# Nanobody substitutions against a viral hydroxyacid dehydrogenase

The target is a viral hydroxyacid dehydrogenase.

Target sequence: MQFSVLKAKAVELDEFFLEMYVGGKRQFIQATVTPGKWEPQITDRHRTQLAEALGGKPHLVIYDRTNERIFAVQPRFVNSIQPLNSVF

Starting nanobody, numbered sequentially along the chain: QVQLQESGGGLVQAGGSLRVSCAASGRTIRNYDVAWFRQAPGKEREFLAAMDYEGKTEYGDSVRGRFTISRDYAKNSVDLQLDGLRPEDTAVYYCAATQIDLPLTREENYDYWGQGTQVTVSS

Structure prediction before any mutation:
């Protein structure tokens, strides 16, 4: 998926399902770009650290609710992004 | 927020073994990357071992084959088994954890830290 498409859809939905293909393995996660008050907050330090680890590759920083982790999603691994009420 | 507390440090003879434990409270560590570091007086903090949230392990070169990291999900704890101990292993041992998907060996990538437990290895 192109980065501009992923980012625009993620901002529009705020909460979504991602279908990803990482290391030849299909994964489905529930995620948000805006963690709730009681969830881990995504800080500027986290964004900087993740960007450095990715060496400047395009990415979207999310809170992965399925795994309860802060994660940098690369667009090249995303097959689909859909609203939480979607059927897969 | 998770809180971490190390225990099990003490005095041990060279060649001996010791098990240090990191008890987590406040939240389950099931979805955390966890690690052990150590710091001897006057030295920088050194990476020893890590286990990512999926159970994959990584070890520092100085301890590979001697130290073993493990988790106990029922106790919500992370242990480091220390075998073949040497006087050079004398240090404060620190447990660390994070929910951020970052490289495991860098101390700055861990958000939560215990207060440390002293391990002293006599000749």
């Amino acid at each position: 998926m192109q980065f501009s498409v992923l980012k625009a859809k993620a901002v529009e939905l705020d909460e979504f399902f991602l279908e990803m293909y990482v290391g030849g393995k299909r994964q489905f996660i529930q995620a948000t770009v805006t963690p709730g008050k009681w969830e881990p907050q995504i800080t500027d330090r986290h964004r900087t650290q993740l960007a450095e680890a990715l060496g400047g590759k395009p990415h979207l920083v999310i809170y992965d609710r399925t795994n309860e982790r802060i994660f940098a999603v690369q667009p090249r691994f995303v097959n689909s992004i859909q609203p939480l009420n979607s059927v897969f | 927020q998770v809180q971490l507390q190390e225990s099990g440090g003490g005095l041990v003879q060279a060649g001996g073994s010791l098990r240090v434990s990191c008890a987590a409270s406040g939240r389950t560590i099931r979805n955390y990357d966890v690690a052990w570091f150590r710091q001897a007086p006057g030295k920088e903090r050194e990476f020893l071992a890590a286990m990512d949230y999926e159970g994959k392990t990584e070890y520092g070169d100085s301890v590979r084959g001697r130290f073993t990291i493990s988790r106990d999900y029922a106790k919500n704890s992370v242990d480091l088994q220390l075998d073949g101990l040497r006087p050079e292993d004398t240090a404060v041992y620190y447990c660390a954890a994070t929910q951020i998907d970052l490289p495991l060996t860098r101390e700055e990538n861990y958000d939560y830290w215990g207060q440390g437990t002293q391990v002293t290895v006599s000749s």

All structures and effects on binding described here are inferred from computer predictions, not measured.

1. The D101I candidate is predicted to bind far less strongly than the starting design. In the binder's CDR3, D101 forms a salt bridge with target R69, pairs backbones with target I70 and rests against target F71. With isoleucine, the nanobody has no reliable modelled placement, perhaps because R69 is left facing a side chain with no polar group.

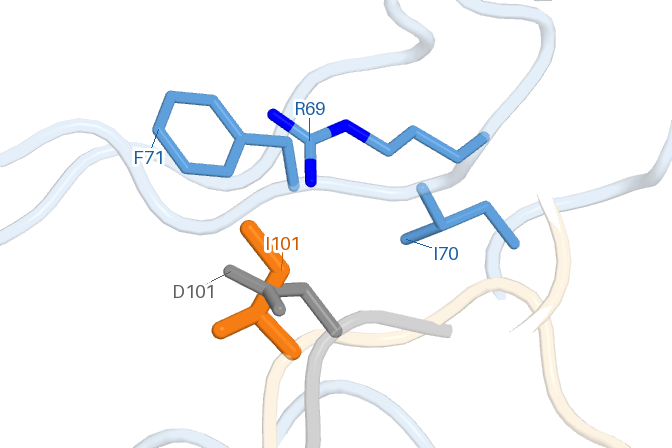
D101I beside target R69, I70 and F71, with the old side chain gray, the new one orange and target residues blue, as in all close-ups. In every panel, a dashed line is a polar contact in that particular model; the text goes by what most predictions agree on, which may be fewer bonds.

2. With Q99I, predicted binding comes out stronger, making this the running best. The CDR3 glutamine donated a hydrogen bond to the backbone of target E68. Isoleucine gives that up, keeps the backbone pairing with target I70 and adds side-chain contact with target P40, R69 and I70, suggesting a patch that suits hydrocarbon. Meanwhile, binder N31 shifts its hydrogen bond from E68's side chain to its backbone.

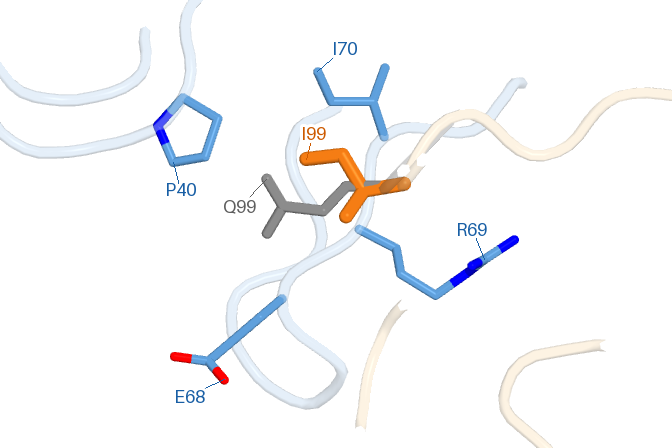
Q99I with target P40, E68, R69 and I70.

3. For D101W, the computed verdict is strongly destabilizing for binding. Tryptophan removes the carboxylate that pairs with target R69, and again no dependable complex emerges. Bulk may contribute, but like isoleucine it offers the arginine no good hydrogen-bond acceptor.

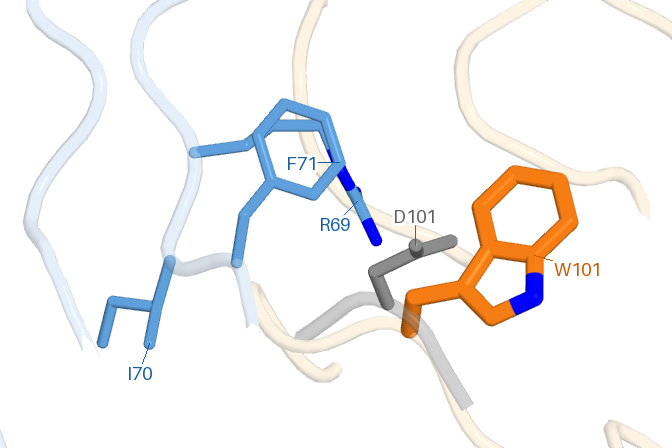
D101W with target R69, I70 and F71.

4. Versus the running best, the I99D candidate is predicted to be a much weaker binder. The backbone pairing with target I70 survives, but the side-chain packing against target P40, R69 and I70 goes. Further along CDR3, E108 and D111 lose hydrogen bonds to target R45 and H46, respectively. A charge is probably costly on this patch, even with an arginine nearby.

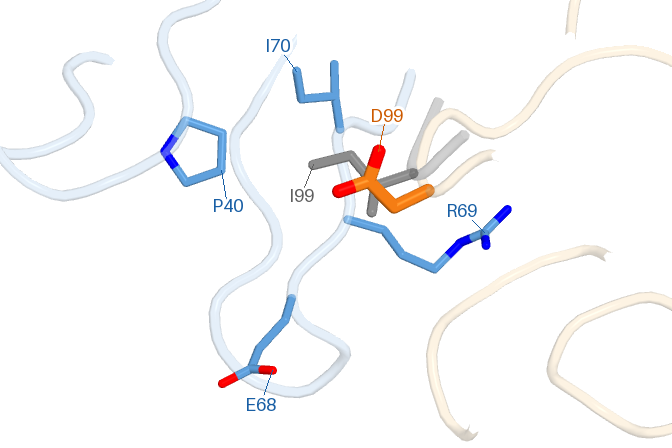
I99D with target P40, E68, R69 and I70.

5. The N109H candidate is predicted to bind more strongly and becomes the running best, retaining Q99I. The CDR3 asparagine only grazes Q49 on the target's helix, whereas histidine lies against it. The broader ring plausibly covers surface that the amide leaves open.

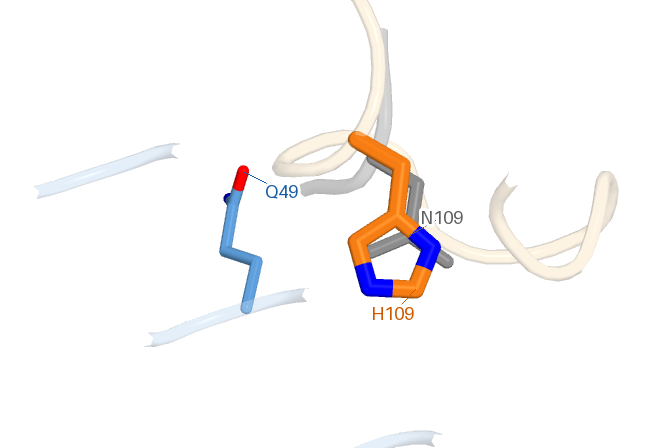
N109H with target Q49.

6. With I100V, modelled binding comes out stronger, and the substitution joins Q99I and N109H in the running best. Both side chains at this CDR3 position nestle against the target's helical H46 and L50 and its strand residue I70, so the contacts alone do not explain the gain. A snug site may simply prefer one carbon fewer.

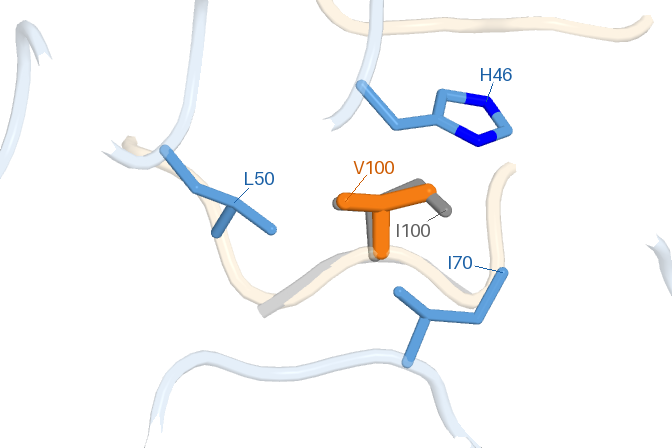
I100V with target H46, L50 and I70.

7. I99G is computed to be destabilizing for binding. Glycine still pairs backbones with target I70 but has no side chain to cover target P40, R69 and I70, and binder N31 moves its hydrogen bond from the backbone of target E68 to that of N67. Backbone pairing apparently needs support from packing here.

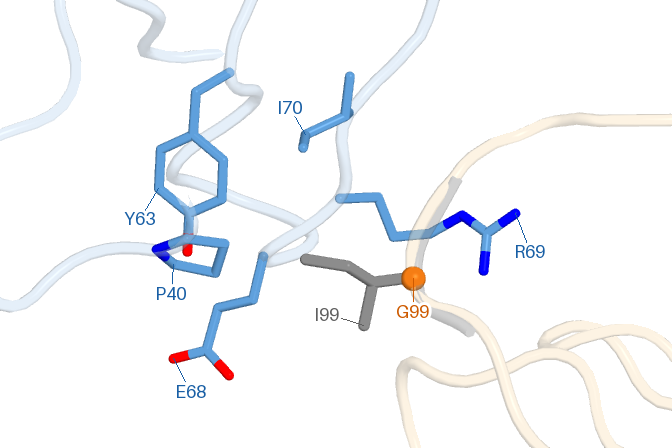
I99G with target P40, Y63, E68, R69 and I70.

8. The Y53T candidate is predicted to be about as good a binder as the running best, which stays unchanged. Threonine at this CDR2 position leans on target R69, as tyrosine did, so the aromatic ring seems dispensable.

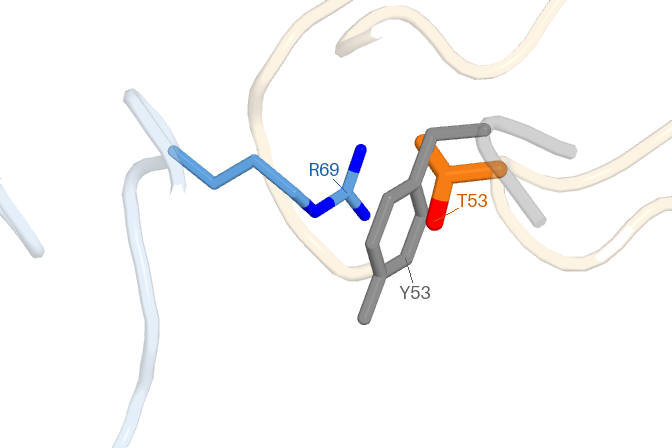
Y53T with target R69.

9. The I99V candidate is expected to bind about as strongly as the running best and is not carried forward. Valine keeps the contact with target P40 and the backbone pairing with I70, but no longer packs against R69 or I70. Binder R27 gains a hydrogen bond to the backbone of target W38. That bond may compensate, or a branched hydrocarbon touching P40 may be enough.

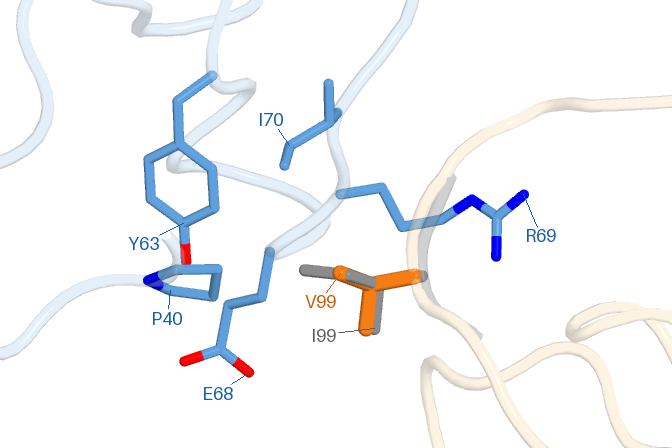
I99V with target P40, Y63, E68, R69 and I70.

10. With V100L, predicted binding comes out far weaker. Leucine touches the same target residues, H46, L50 and I70, which leaves the size of the loss unexplained. Around target Q49, binder E108 trades a backbone hydrogen bond for packing, and binder H109 gains a hydrogen bond. Leucine branches farther from the backbone than valine or isoleucine, and may fit poorly enough to shift the loop.

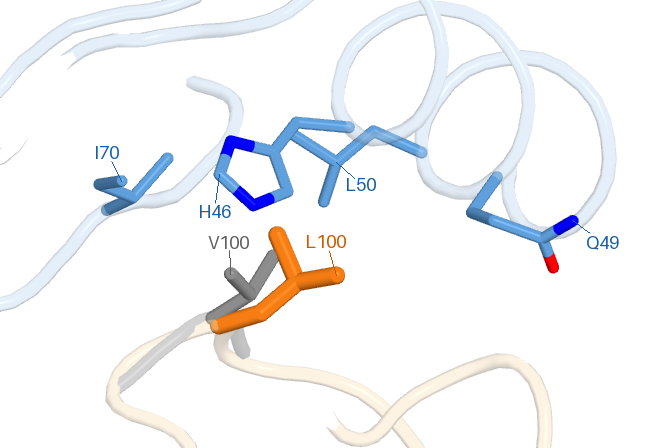
V100L with target H46, Q49, L50 and I70.

11. For D101E, the computed verdict is roughly neutral, so aspartate stays. Glutamate preserves the salt bridge with target R69, the backbone pairing with I70 and the contact with F71. There seems to be room for an extra methylene when the arginine still has a partner.

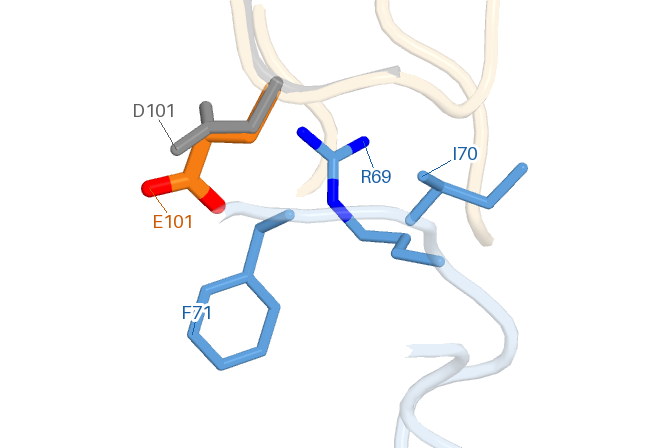
D101E with target R69, I70 and F71.

12. Versus the running best, the D33I candidate is predicted to be a far weaker binder. D33, in CDR1, forms a salt bridge with target R69, while isoleucine makes no lasting contact with the target. The disruption spreads: binder D101 loses its own salt bridge to R69, and binder N31 loses its backbone hydrogen bond to R69 and switches from target E68's backbone to its side chain. D33 probably holds the arginine in place for these other partners.

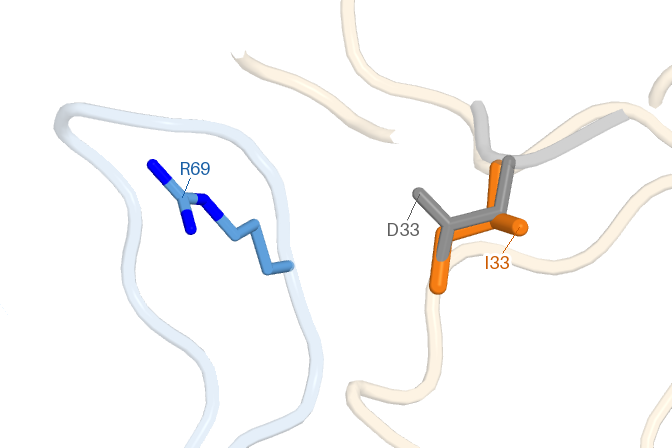
D33I with target R69.

13. The D101T candidate is predicted to bind about as strongly as the running best, and D101 is retained. A hydrogen bond to target R69 replaces the salt bridge, while the contacts with target I70 and F71 persist. Threonine is branched like the isoleucine tried earlier but carries a hydroxyl, suggesting that this position needs an oxygen for R69 more than a full charge.

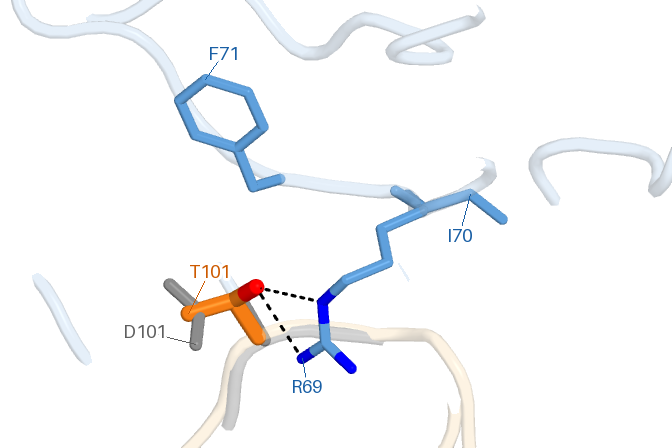
D101T with target R69, I70 and F71.

14. With L102I, modelled binding comes out about equal, leaving the running best as it is. Either isomer at this CDR3 position lies against Q49 and L50 on the target's helix. Branching appears to matter less here than at binder position 100.

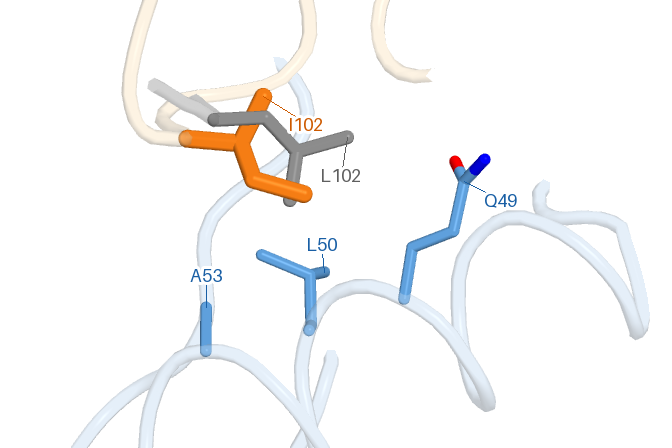
L102I with target Q49, L50 and A53.

15. N31D is computed to be strongly destabilizing for binding. The CDR1 asparagine rests against target E68 and hydrogen-bonds to its backbone, while its own backbone bonds to target R69. Aspartate loses these interactions and brings a negative charge close to E68. Despite the similar shape, repulsion and the missing amide donor are the likely causes.

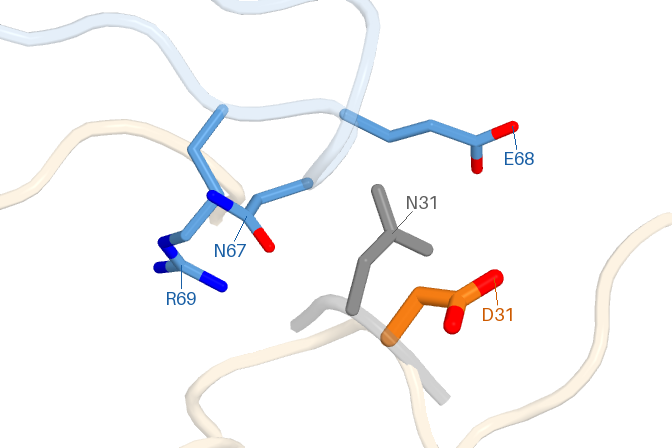
N31D with target N67, E68 and R69.

16. The Y53H candidate is predicted to be about as good a binder as the running best, so tyrosine remains. Histidine keeps the contact with target R69 and adds a hydrogen bond to it. The bond brings no evident gain, perhaps because the arginine already has polar partners in binder D33 and D101.

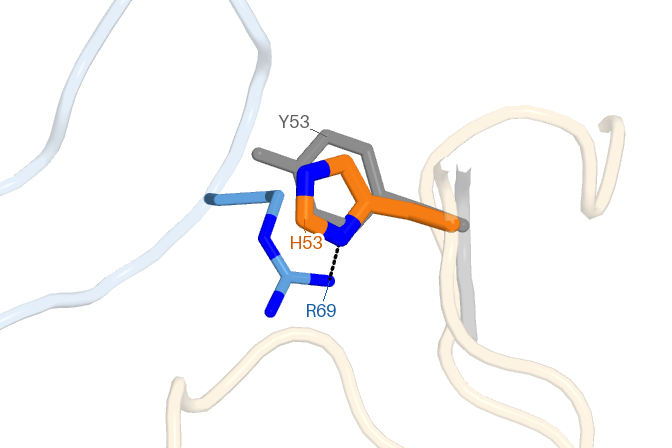
Y53H with target R69.

17. The Y110F candidate is expected to bind about as strongly as the running best and is not adopted. The CDR3 tyrosine only brushes target R45, and phenylalanine makes no consistent target contact. The hydroxyl seems to contribute little at this edge of the interface.

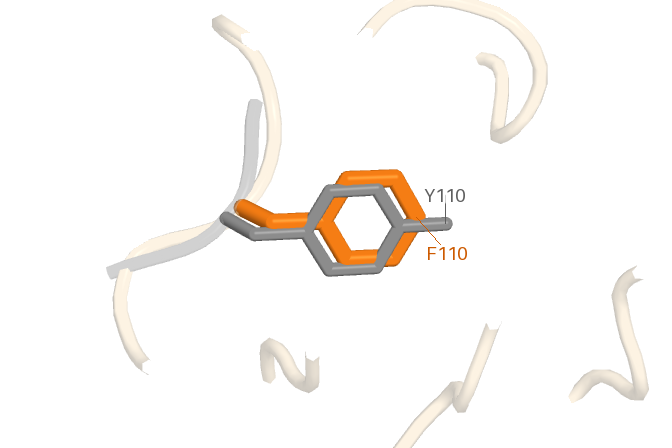
Y110F, with no target residue close enough to be drawn.

The best design overall is Q99I/I100V/N109H. It is predicted to bind far more strongly than the starting nanobody, with a confidently modelled interface.

Final sequence: QVQLQESGGGLVQAGGSLRVSCAASGRTIRNYDVAWFRQAPGKEREFLAAMDYEGKTEYGDSVRGRFTISRDYAKNSVDLQLDGLRPEDTAVYYCAATIVDLPLTREEHYDYWGQGTQVTVSS

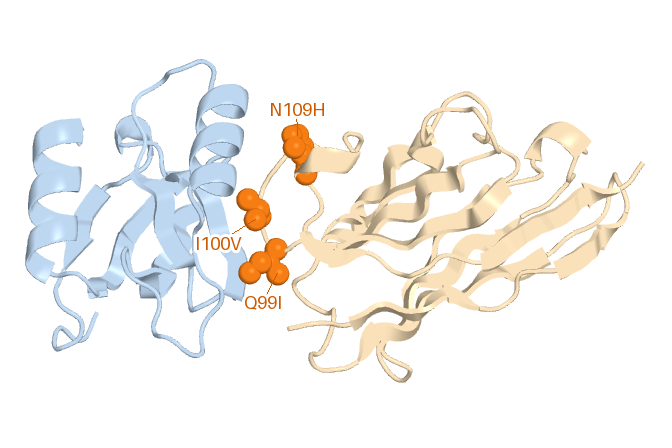
The final complex, with the target pale blue, the binder pale orange and side chains that differ from the start as orange spheres.

The predictions favor a binder that surrounds target R69 with polar partners and pairs its CDR3 backbone with target I70 at positions 99 and 101. Binder position 33 favors aspartate, and position 101 an oxygen-bearing side chain, whether aspartate, glutamate or threonine. Binder position 31 favors the neutral amide of asparagine beside target E68.

Nonpolar packing carries much of the rest. The predictions favor isoleucine or valine at binder position 99 against target P40, and compact valine at 100 between target H46, L50 and I70. Against the target's helix, binder position 102 accepts leucine or isoleucine, and 109 favors histidine over asparagine. Binder P103 on target A53, E108's backbone bonds to target R45 and Q49, and D111's salt bridge to R45 complete that side, though none of these residues was varied. Binder positions 53 and 110 tolerate the substitutions tried.

The predictions argue against hydrophobic replacements at binder positions 33 and 101, a negative charge at 31 or 99, glycine at 99 and leucine at 100.